The target was an FMN-binding domain-containing protein from Cetobacterium, and the sequence used may be just one domain of it.

Target sequence: MKKILIFSFLISTLTFSSESIGVGKDDKYGYEIKLKLEKDSNGKIKNIEILEDNTKKSISRKALPKLIAEAKIKNSADIDSIAGATYTSDVFKKALKAALENTK

The site combined a helical face (K57, R61, L64, P65, K66, I68, A69, K72 and I73), a stretch of strand from K46 to N54, and the loop residues D40, N42 and K44. The binder was a 120-residue nanobody, numbered sequentially along its chain and not by an antibody scheme.

Starting nanobody: EVQLAESGGGLVEPGGSLRLSCAASGRDVTFLYMGWGRQAPGKQRELVATILSDGETHYVDSVKGRFTISRDNAKNTVYLQMNSLKPEDTAVYYCNALIQISRIAIRDSWGQGTQVTVSS

All structures and binding effects described here were computed, and only experiments could confirm them. Each round tested one substitution against the baseline, meaning the best design up to that point.

Round 1 made I106P in the binder's CDR3, which was predicted to be neutral. I106 had formed a backbone-to-backbone hydrogen bond with target I50 and packed against I50 and L64. Proline, which has no backbone NH to donate, kept no lasting contact with the target, and the nanobody shifted position. The contacts did not explain why this cost so little. The baseline kept I106.

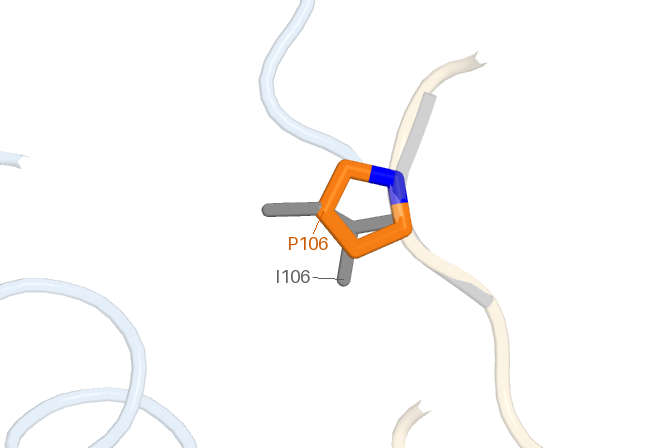
I106P, with the old binder laid onto the new pose and no target residue near enough to draw; close-ups show the old side chain in gray, the new one in orange and target residues in blue. The close-ups each come from a single predicted structure, whose polar contacts are dashed; the description keeps to bonds found in a majority of the models.

In round 2, D108G in CDR3 was predicted to impair binding severely. D108 had formed a salt bridge with target K72, hydrogen-bonded to the backbone of I48 and packed against N47 and K72. With glycine, the nanobody could not be placed reliably on the target. The carboxylate had probably been an anchor bridging the target's strand and helix.

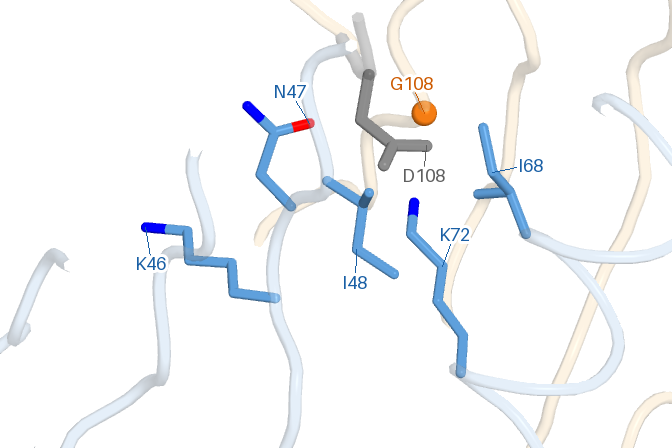
D108G beside target K46, N47, I48, I68 and K72.

Round 3 tested N96W, also in CDR3, and the variant ranked lower. N96 had only grazed target K72, and the tryptophan variant had no well-defined binding mode. Since there was little contact to lose, a likely cause was the difficulty of fitting a large indole ring close to K72.

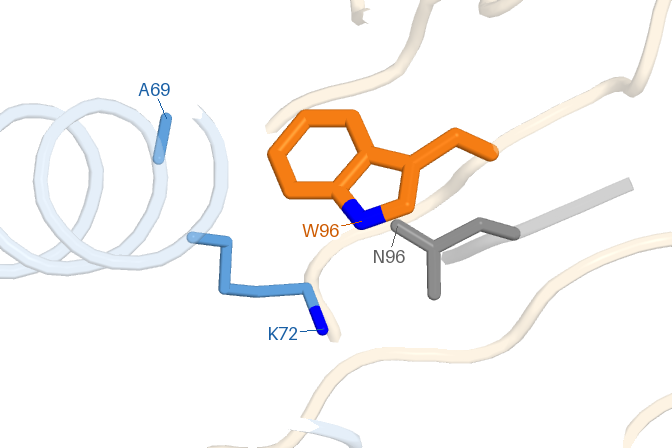
N96W with target A69 and K72.

D108F, in round 4, was expected to give a much weaker binder. Phenylalanine could supply neither the aspartate's charge pairing with target K72 nor its side-chain hydrogen bonding, and the modelled complex was uncertain. A large hydrophobic surface seemed no better a replacement than glycine had been.

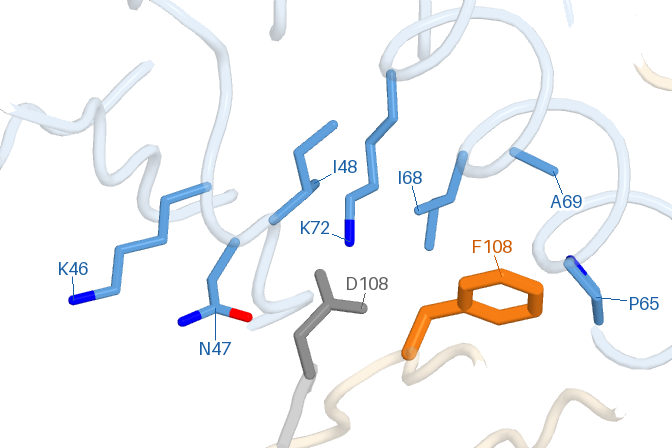
D108F among target K46, N47, I48, P65, I68, A69 and K72.

Round 5 introduced E56I in CDR2, a substitution predicted to be tolerated. The salt bridge from E56 to target K66 gave way to a faint contact between isoleucine and the same lysine. This ion pair apparently contributed little, as is common when water competes for both charges. With nothing gained, E56 stayed.

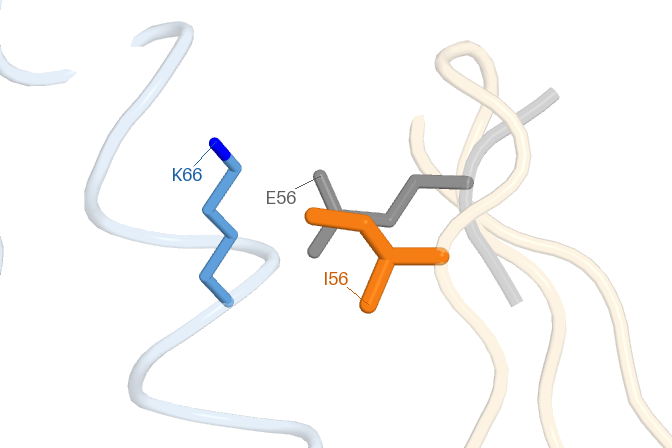
E56I next to target K66.

D108R followed in round 6 and was predicted to be highly deleterious. It put a long, positive side chain where aspartate had paired with target K72, close to K46 as well, and no trustworthy pose emerged. Repulsion may have contributed, although the uncharged replacements suggested that losing the aspartate was enough.

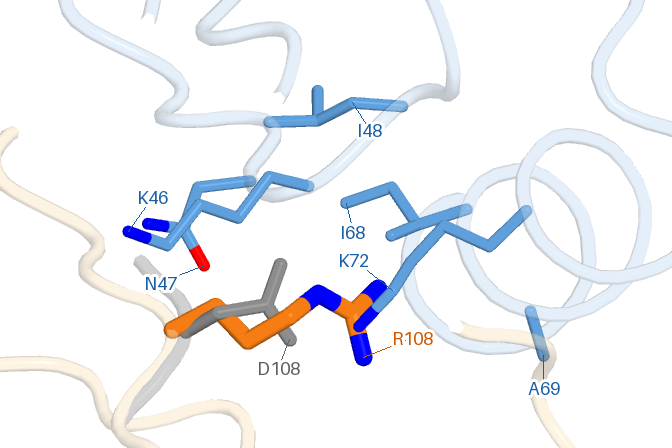
D108R, laid onto the earlier design's pose, with target K46, N47, I48, I68, A69 and K72.

In round 7, D108Y ranked far lower than the baseline. Tyrosine offered a hydroxyl, but on a bulky ring and without a charge for target K72, and the placement of the nanobody was again unresolved. Together, the substitutions at 108 pointed to a need for a short, acidic side chain.

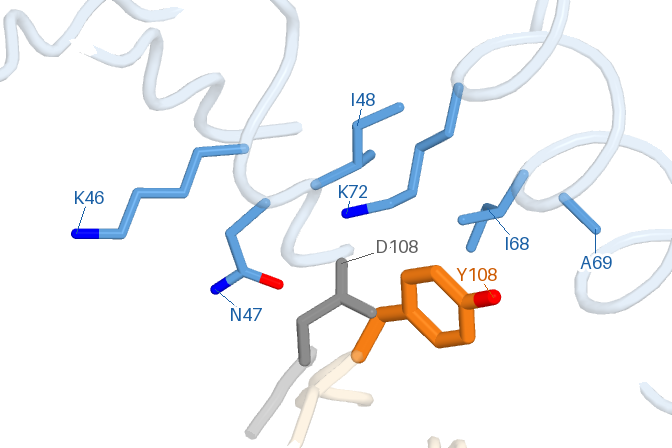
D108Y near target K46, N47, I48, I68, A69 and K72.

Round 8 made L52R in CDR2, which was predicted to be very damaging. L52 had packed against target K66, whose long aliphatic stem can partner a hydrophobic residue. The arginine variant yielded no dependable complex, plausibly because it replaced that packing with a positive charge beside a lysine.

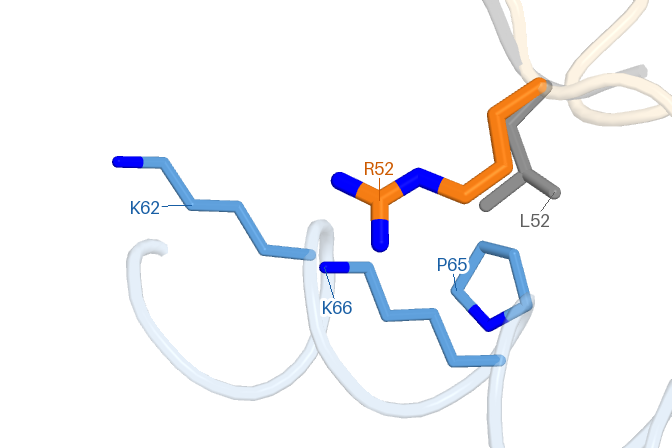
L52R, laid onto the earlier design's pose, with target K62, P65 and K66.

L32I in CDR1, the substitution in round 9, was predicted to impair binding greatly. L32 had rested on target P65, whereas with isoleucine the binding mode became uncertain. The contacts did not account for so large an effect from an isomer. Branching nearer the backbone may have disturbed the loop or its fit against the proline ring.

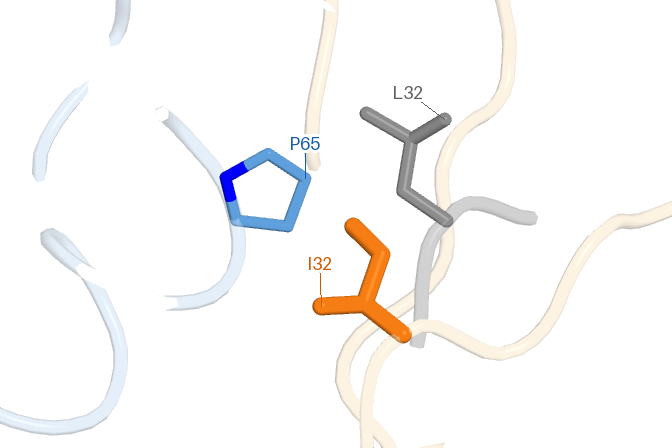
L32I alongside target P65.

Round 10 tried I104Y in CDR3, and the design ranked about level with the baseline. I104 had packed against target E52 and K57, while tyrosine only brushed the strand from I50 to D53. The position appeared to have room for a ring without offering it a snug fit, and the substitution was not kept.

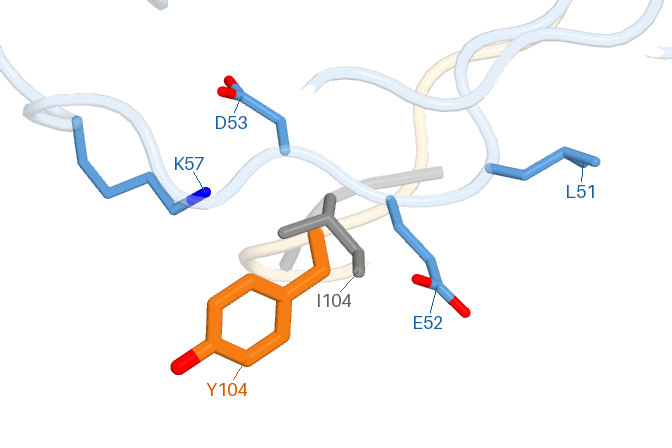
I104Y with target L51, E52, D53 and K57.

In round 11, N96T was predicted to be neutral. The asparagine's marginal contact with target K72 disappeared, and elsewhere binder E56 came to pack against K66. Set beside N96W, this suggested that position 96 accepted a small, uncharged residue more readily than a bulky one. The starting design remained the baseline.

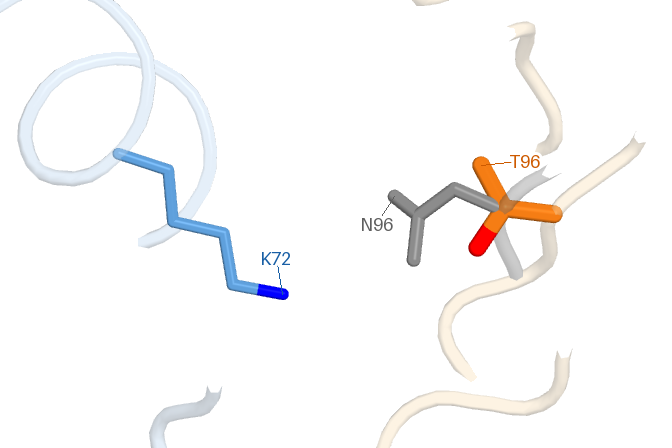
N96T near target K72.

Round 12 made A105R in CDR3, which was predicted to improve binding substantially. Alanine had scarcely reached target I50, whereas arginine packed against L51. Nearby, binder I104 gained packing on D53, and D108 gained a backbone hydrogen bond to E49. The long side chain probably covered L51 and helped seat the loop along the strand, where the acidic E49 and E52 may also have suited its charge. Binder R103, however, now lay near the similarly charged target K57. This design became the baseline.

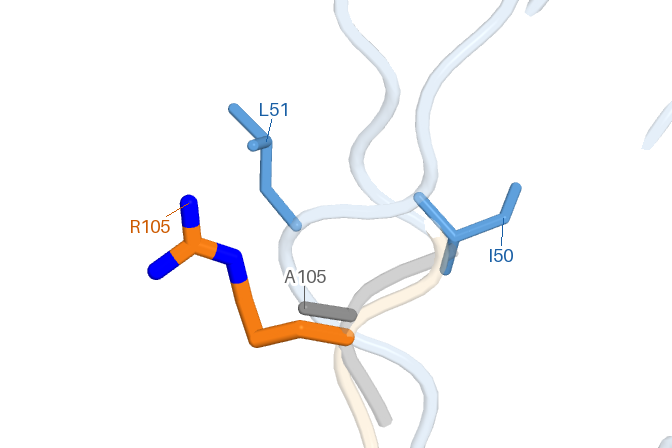
A105R beside target I50 and L51.

R103E, added in round 13, was expected to give a stronger binder. The glutamate made only light contact with target K57, so the benefit more likely came from removing the repulsion between arginine and lysine than from a new ion pair. Binder Q100 also gained packing on R61, and framework Q44 gained a hydrogen bond to the backbone of N42. The new baseline carried both A105R and R103E.

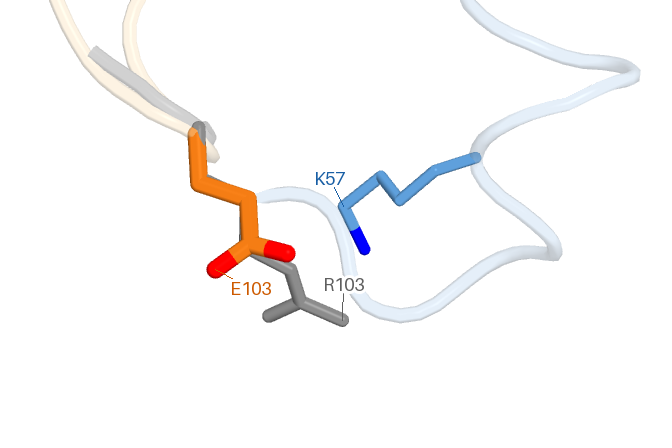
R103E with target K57.

Round 14 tested Y33I in CDR1, and the variant ranked far lower. In the baseline, Y33 packed on target P65 and A69 and hydrogen-bonded to K72. Isoleucine packed on P65, K66 and A69 but could not make that bond, and the nanobody moved. Binder L32 lost its contact with P65, and Q44 lost those with N42. A new salt bridge from binder E46 to target K44 and packing of I106 on P65 did not compensate. The tyrosine's ring and hydroxyl had probably helped fix the nanobody's orientation on the helix.

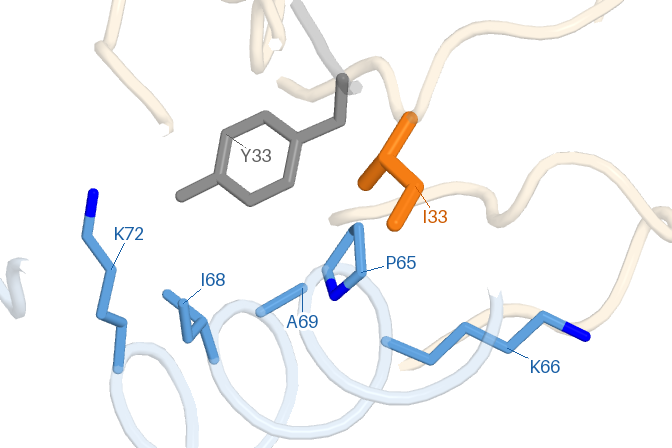
Y33I against target P65, K66, I68, A69 and K72.

In round 15, N96D was predicted to be deleterious. N96 hydrogen-bonded to target K72 in this baseline, and aspartate turned that into a salt bridge, but binder Q44 lost its bond to N42 and Q100 its packing on R61. Because D108 already paired with K72, a second carboxylate may have added little to offset the cost of shedding its water. N96 was retained.

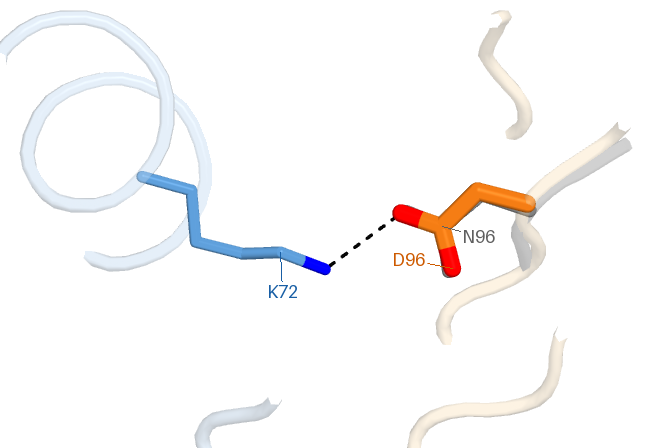
N96D next to target K72.

Round 16 made R105T, which was expected to give a much weaker binder. The arginine's packing on target L51 was reduced to glancing contacts with E49, I50 and L51. Binder R107 gained packing on E49, but Q44 lost its hold on N42 and K44. Like alanine, threonine seemed too short to cover L51, though these variants did not separate length from charge. R105 stayed.

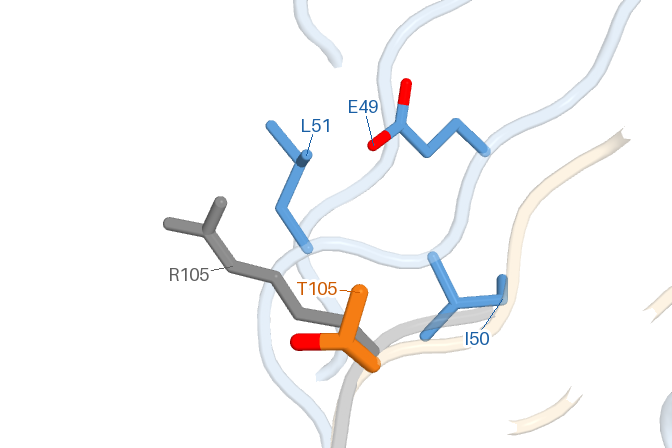
R105T beside target E49, I50 and L51.

I104K, in round 17, was predicted to be advantageous. Isoleucine had packed on target E52. Lysine kept that packing and added a backbone-to-backbone hydrogen bond with D53 and a hydrogen bond to N54. A flexible, positive side chain probably suited this polar, acidic end of the strand better than isoleucine or the tyrosine tried on an earlier baseline, although no salt bridge was seen. The substitution was kept.

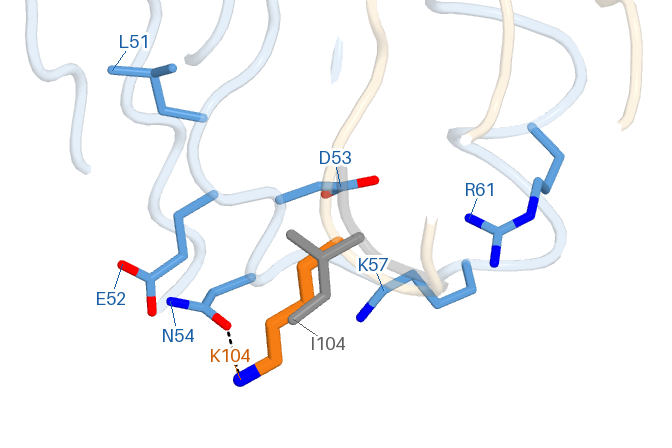
I104K with target L51, E52, D53, N54, K57 and R61.

The best design overall combined R103E, I104K and A105R, all adjacent in CDR3. It ranked far higher than the starting nanobody, and its interface was predicted with confidence.

Final nanobody: EVQLAESGGGLVEPGGSLRLSCAASGRDVTFLYMGWGRQAPGKQRELVATILSDGETHYVDSVKGRFTISRDNAKNTVYLQMNSLKPEDTAVYYCNALIQISEKRIRDSWGQGTQVTVSS

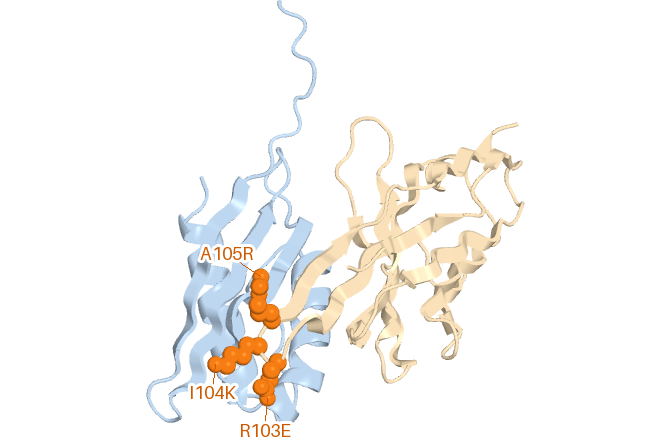
The whole final complex, with the target in pale blue, the binder in pale orange and the side chains that differ from the start as orange spheres.

Overall, the predictions favored a binder that ran CDR3 along the target's strand while holding the helical face. Along the strand, they favored aspartate at binder position 108 to link target I48 and K72, arginine at 105 to cover L51, and lysine at 104 beside E52, D53 and N54. Glutamate was preferred to arginine at 103, near the basic K57 and R61. On the helix, they favored L32 on target P65, Y33 across P65, A69 and K72, L52 against K66, and a small, uncharged residue at 96. Binder E56 and I106 each tolerated the one replacement tried, while L47, L98 and W110 made contacts that were not tested by substitution.

The predictions disfavored every tested replacement of D108, short side chains at 105, tryptophan or aspartate at 96, isoleucine at 32 or 33, and arginine at 52 or 103. Charge appeared to need matching locally, with positive residues suiting the acidic part of the strand but not the lysines of the helical face.